# Shaping a nanobody against a Streptomyces VOC family protein

The target, a VOC family protein from an unclassified Streptomyces: MTILKTYARLWTDDLDRALPLLEQLTGEQPHLRLAFHTVGLAAIGDFLVIAGPAEERAKYSHASATVVVEDLDALQAALVSAEATITTPVTDGPTGRFLYARHADGAGVEYVEWNPELVRRLIRA

The starting nanobody: QVQLVESGGGSVQAGGSLRLSCVASGDTRIIFELGWFRQAPGKEREGVAALNPINGKKYYADSVKGRFTVSLDNAKNTVYLQMNSLKPEDTALYYCAASNAINDDLLDVKNYNYWGQGTQVTVSA

Predicted complex (target, then binder):
């Protein structure tokens, strides 16, 4: 259940307005962009920017981080053993499988297992 | 930055075949969609065939299903369009395109960030 990457989530109404500062601060360009339902997402440095109308992006505000792991099933077992609540069960998404959990202390986190090709390109390149 | 160079266009009689090639260079790790588009004189650019290099899924316009095949050679960073049973209506300037985002419609012109210069295909009756 190795953690491969951790993203701090940021919320905005407009990716094009948010990205220039992050490009300047990180010295990087976004390495992953995607449309997901009613929001746009961009990963840059250690940030995951979630963009859309306030009511649409609010659906994702319950989690403060997105954590990429090697083995989502092993991670889920560890979370349950640590008395976390699985608030969204394992679901297929555009980058792989994901779940949402609330840790026993109240923290909300998205955990995702990327397709192996994304791991090769973006983590182990 | 990604550069795309098409080749393989030409003139052929109806019923014939052509194979288009598109070589991608630059930072190909950020390419999440590859597609072929075409534009006939006086018409808007339209999606023909596309693929997602992460999961290998392929998409075709209804007008070309069963006649055209898109494929990718990862070792050569080359996407191909095999065009069989060509019709005069297939006459157009054909473009290779790439996207740095994962989108829900791979045949939508608006989702593509990088474009080649185009290669002409002419199909005579």

The site on the target includes a strand from His31 to Phe36, followed by His37, and a helix carrying Glu117, Leu118 and Arg121. Pro94, Thr95 and Asn115 lie nearby. Residues are numbered sequentially along each chain, not by an antibody scheme.

All structures and changes in binding here come from computation, not experiment. Each design modifies the running best, and its substitutions carry forward only if it ranks better.

## CDR3 and its neighbouring loops

What does P53D/I54Y/N100Q/I102V do? Binder Ile54 rests against target Asn115 and the helix, while Ile102 touches target Leu34 and pairs backbones with Arg33 and Ala35. Pro53 and Asn100 only graze the target.

Result: The design ranks worse, with no reliable pose. Both isoleucines are suspects, but neither is tested alone.

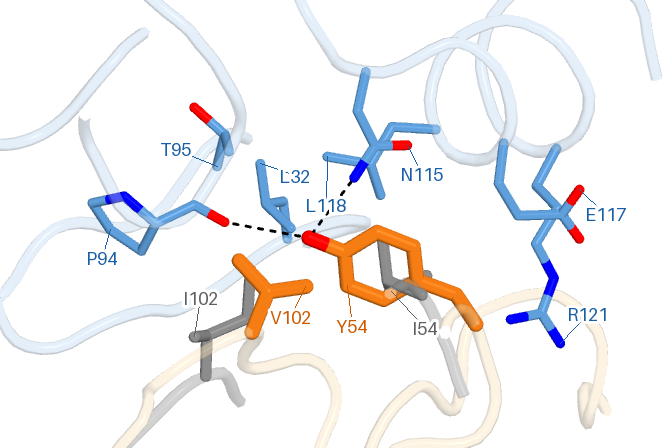
I54Y and I102V near target Leu32, Asn115 and Leu118, with old side chains gray, new ones orange and target residues blue. The close-ups each come from a single predicted structure, whose polar contacts are dashed; only those that persist from model to model count as bonds in the text.

How about R29W/I31Y/N100D/I102Y? Binder Arg29 and Ile31 hydrogen-bond to target Arg121 through their backbones, while Asn100 and Ile102 meet the strand.

Result: Predicted binding is weaker, and the nanobody's placement is uncertain. Three new aromatic rings may be hard to accommodate.

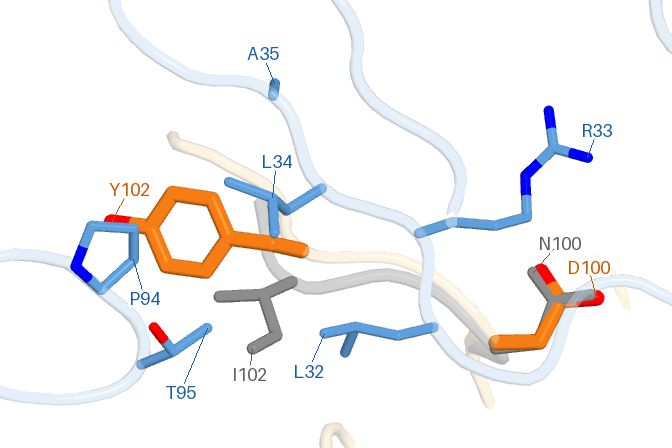
I102Y and N100D, overlaid on the earlier pose, near target Arg33, Leu34 and Ala35.

Does D104E matter? Binder Asp104, in CDR3, has no consistent contact with the target.

Result: Predicted affinity is higher, and this becomes the running best. Glu104 hydrogen-bonds to both the backbone and side chain of target His37. The charge is unchanged, so the extra methylene probably supplies the necessary reach.

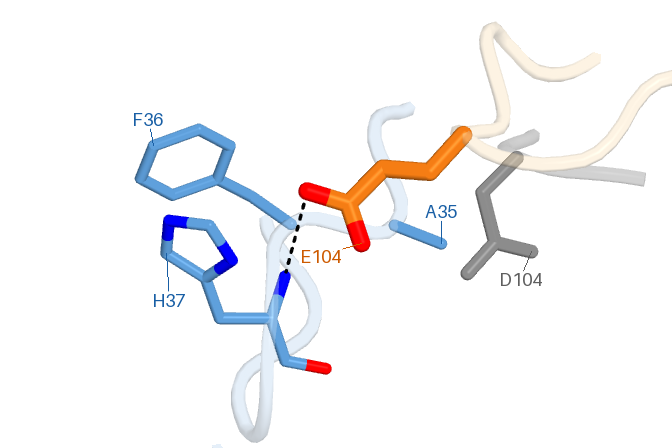
D104E beside target Ala35, Phe36 and His37.

What follows from N55T/N100D/E104T? Binder Asn55 and Asn100 brush target Asn115 and Arg33, respectively, and Glu104 holds target His37.

Result: It ranks worse and gives no dependable pose. Threonine may fall short of His37, though the other substitutions could contribute.

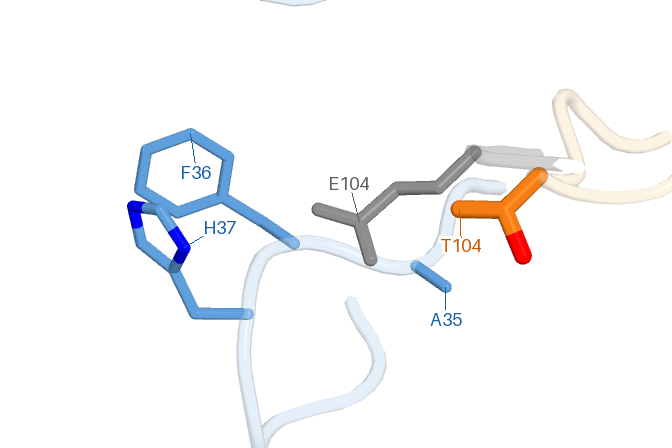
E104T beside target Phe36 and His37.

How does F32L/I54M/N100T/I102P fare? Binder Phe32 lies against target Leu32 and Leu118, Ile54 meets the helix, and Asn100 and Ile102 face the strand.

Result: Predicted binding is far weaker, with no clear pose. Proline lacks an amide hydrogen and could break the backbone pairing at 102, although its effect is not isolated.

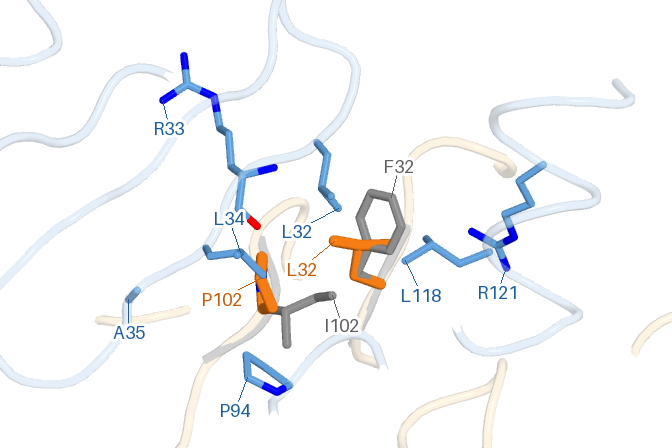
I102P and F32L, overlaid on the earlier pose, near target Leu32, Arg33, Ala35 and Leu118.

## CDR2 at the helix

What happens with P53T? Binder Pro53 makes only glancing contact with target Arg121.

Result: The design ranks better, and Thr53 is kept. It hydrogen-bonds to Arg121 through both backbone and side chain. Its hydroxyl likely gives the arginine a partner that proline's ring cannot offer.

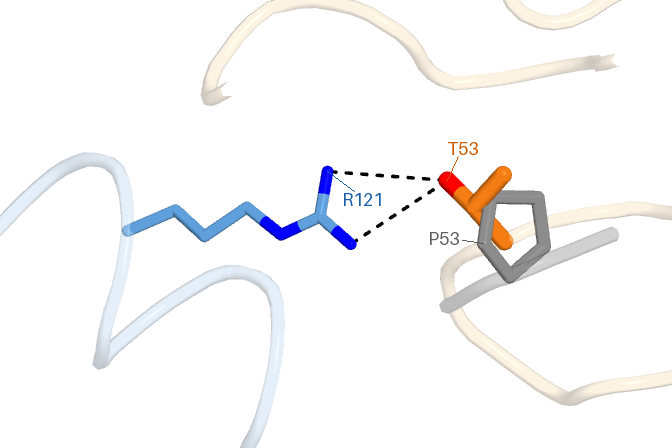
P53T beside target Arg121.

## CDR3 along the strand

What does I30T/A101V/L106P change? Binder Ile30 grazes target His31, Ala101 sits against target Arg33, and Leu106 has no regular partner.

Result: Predicted binding is stronger, and all three carry forward. Val101 touches target Leu34 as well as Arg33, while Thr30 and Pro106 add no contacts. Extra hydrophobic packing is a plausible cause, but the credit cannot be divided.

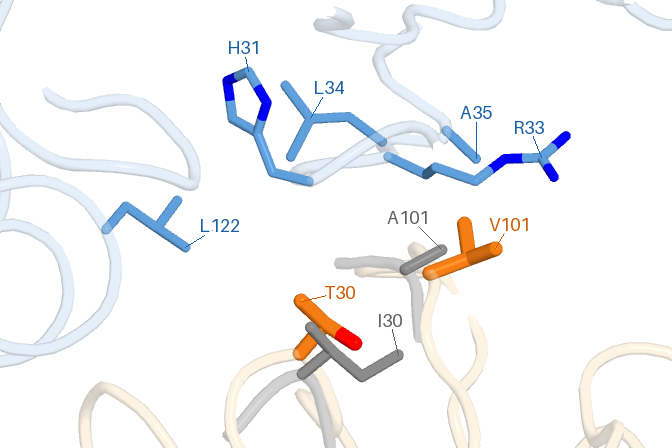
A101V and I30T near target His31, Arg33 and Leu34.

And L34M/N103H/D108I/Y112M? Of these binder residues, only Asn103 reaches the target, lightly, at Ala35.

Result: This ranks better and becomes the running best. His103 skims target Ala35 and Phe36, the other three still make no lasting contact, and binder Ile54 loses its packing against target Glu117. These contacts do not explain the gain.

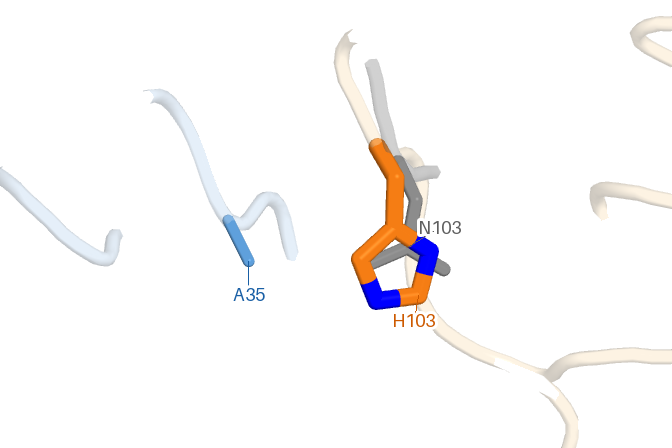
N103H beside target Ala35.

How does V101Y compare? Binder Val101 now lies against target Arg33, Leu34 and Ala35.

Result: Predicted affinity is lower. Tyr101 adds a hydrogen bond to Arg33 but gives up Leu34 and Ala35, and binder Glu104 loses its packing against target Phe36. Valine seems to fit the strand more closely than either small alanine or bulky tyrosine.

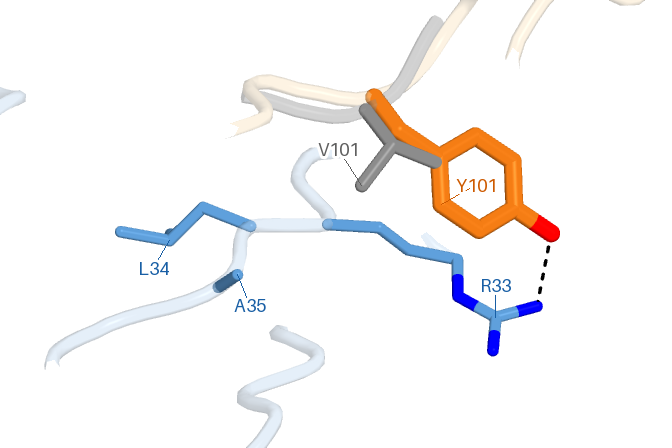
V101Y against target Arg33, Leu34 and Ala35.

## Around target Leu118 and Phe36

What is the effect of I54R? Binder Ile54 contacts target Asn115, Leu118 and Arg121, and its backbone hydrogen-bonds to Asn115.

Result: The design ranks far worse, and no trustworthy pose emerges. Although target Glu117 is close, a long cation probably suits neither hydrophobic Leu118 nor positive Arg121.

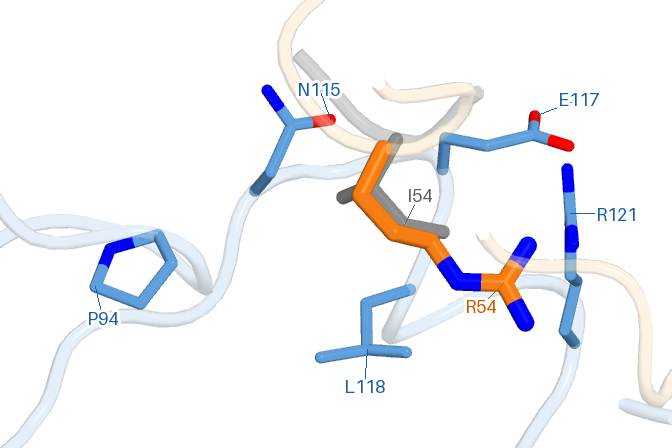
I54R, overlaid on the earlier pose, near target Asn115, Glu117, Leu118 and Arg121.

Does H103M make a difference? Binder His103 only brushes target Ala35 and Phe36.

Result: Predicted binding is weaker. Met103 grazes Ala35 alone, and binder Glu104 no longer rests on Phe36, though Ile54 regains target Glu117. Histidine may help position its neighbour.

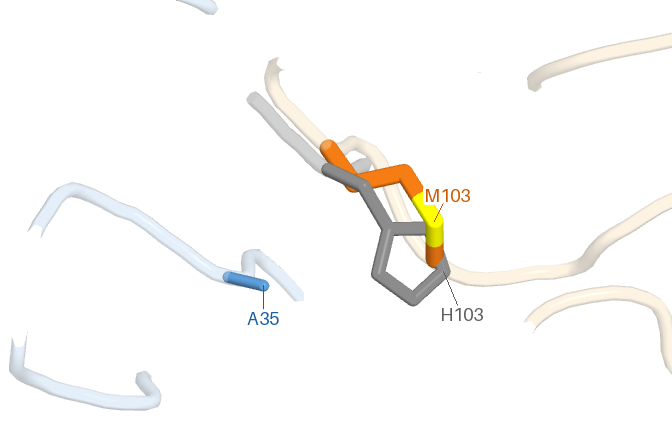
H103M beside target Ala35.

What about I54E/N100W/E104Y? Binder Ile54 sits on the helix, Asn100 skims target Arg33, and Glu104 engages target Phe36 and His37.

Result: Predicted affinity is far lower, with the pose unresolved. Together with I54R, this suggests that position 54 dislikes either charge, but the new aromatics could also be responsible.

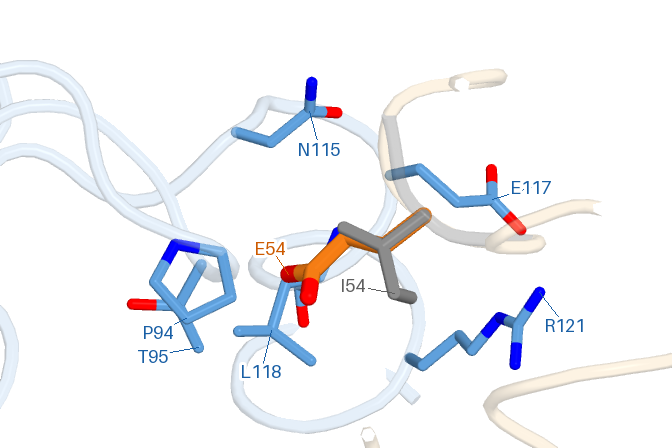
I54E, overlaid on the earlier pose, near target Glu117, Leu118 and Arg121.

Where does E33Q/E104G/P106L/I108N land? Among these binder residues, only Glu104 consistently touches the target, at Phe36 and His37.

Result: It ranks worse. Gly104 loses those contacts and the other three add none, while binder Ile54 again picks up target Glu117. The missing glutamate is the simplest explanation, though unproven.

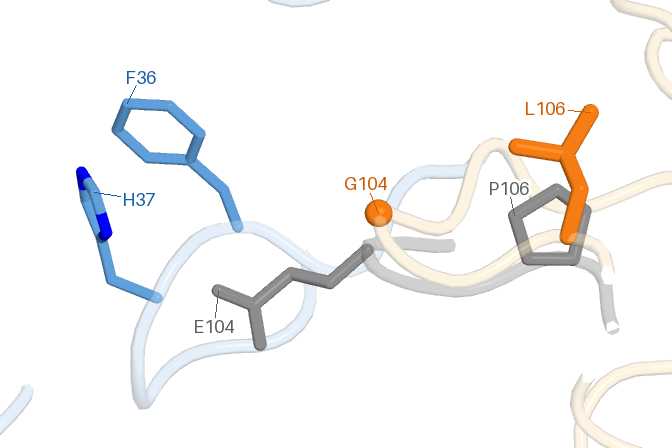
E104G and P106L with target Phe36 and His37.

## CDR1 and its surroundings

What comes of I31L/T53N/N55V/I102L? Binder Ile31 and Thr53 hydrogen-bond to target Arg121, Asn55 grazes target Gly93, Pro94 and Asn115, and Ile102 pairs with the strand.

Result: Predicted binding is far weaker. Leu31 and Leu102 keep their backbone bonds, and new contacts form with target Pro94 and Thr95. However, Asn53 loses the bonds to Arg121, and binder Arg29 and Phe32 stop packing against target Arg121 and Leu118, respectively. The losses at the helix apparently outweigh the additions.

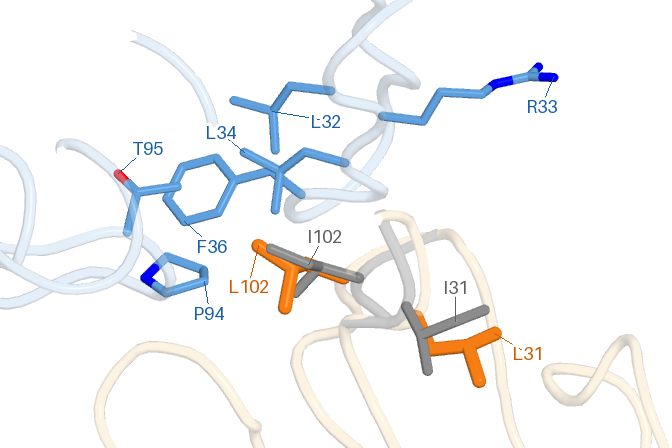
I102L and I31L near target Leu32, Leu34 and Pro94.

What does F32S do alone? Binder Phe32 spans target Leu32 and Leu118, linking strand and helix.

Result: The design ranks far worse. Ser32 makes no stable contact, and binder Arg29 and Ile54 both lose their hold on target Arg121. The ring probably buries hydrophobic surface and steadies the surrounding loops.

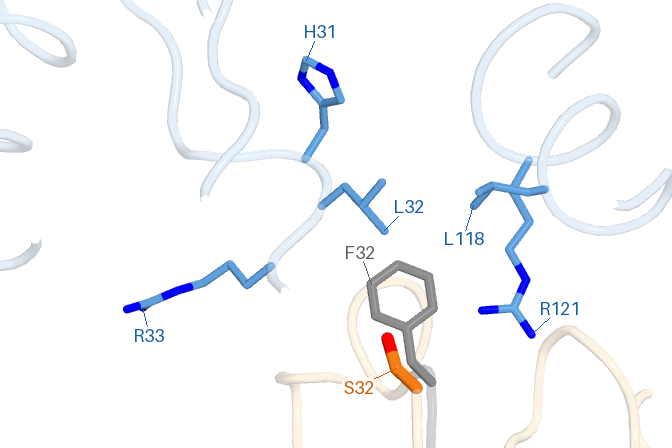
F32S near target Leu32, Leu118 and Arg121.

How does T28Q/R29L/T30S turn out? Binder Arg29 leans on target Arg121 and bonds to it through the backbone. Thr28 and Thr30 brush target Arg121 and His31, respectively.

Result: Predicted affinity is about the same, so the running best stays. The light contacts and the packing at 29 disappear, while binder Ile102 gains target Pro94. Leu29 keeps the backbone bond, which may explain the tolerance.

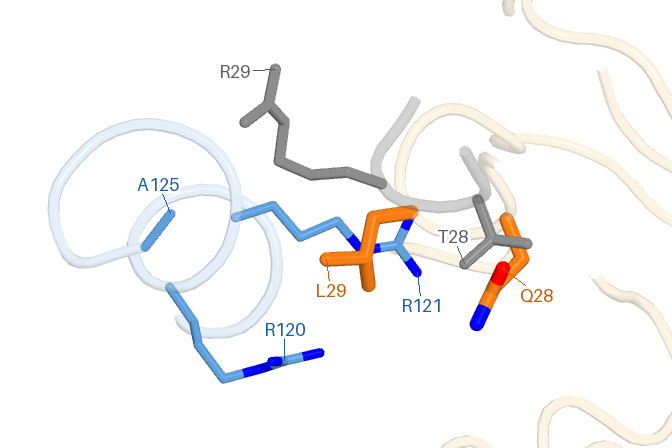
R29L and T28Q near target Arg120, Arg121 and Ala125.

And R29K/I31Q/F32S? Binder Arg29 and Ile31 hold target Arg121, while Phe32 covers target Leu32 and Leu118.

Result: This ranks far worse and cannot be placed with confidence. F32S is very costly alone, so it likely accounts for much of the drop.

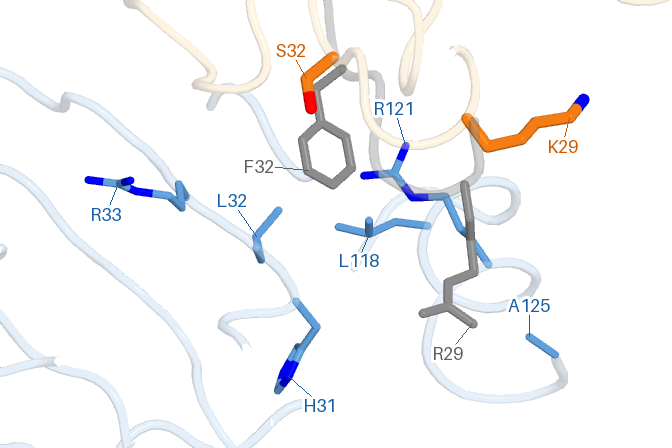
F32S and R29K near target Leu32, Leu118 and Arg121.

## The whole interface

The best design overall: QVQLVESGGGSVQAGGSLRLSCVASGDTRTIFEMGWFRQAPGKEREGVAALNTINGKKYYADSVKGRFTVSLDNAKNTVYLQMNSLKPEDTALYYCAASNVIHEDPLIVKNMNYWGQGTQVTVSA

It carries I30T/L34M/P53T/A101V/N103H/D104E/L106P/D108I/Y112M and ranks far better than the start. Its modelled interface is moderately confident and includes a hydrogen bond from framework Asn74 to target Arg121.

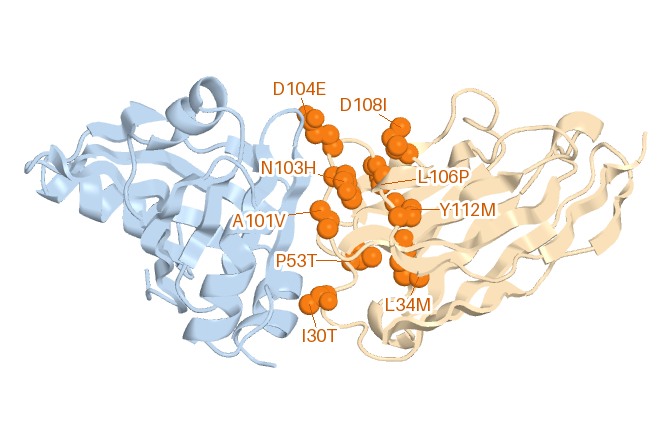
The final complex, target pale blue and binder pale orange, with side chains that differ from the start as orange spheres.

At the target's helix, the predictions favor hydrophobic packing alongside hydrogen bonds. Binder Phe32 and Ile54 cover target Leu118, while a small hydroxyl side chain at 53 and the backbone at 29 and 31 engage target Arg121. Side chains at binder positions 28 to 30 appear more negotiable.

Along the strand, they favor a compact hydrophobic residue at binder position 101, intact backbone pairing at 102, histidine over methionine at 103, and a glutamate at 104 long enough to reach target His37.

The clearest things to avoid are serine at 32, arginine at 54 and tyrosine at 101. Combined substitutions also caution against proline at 102, dropping Glu104, and trading contacts with the helix for new ones elsewhere.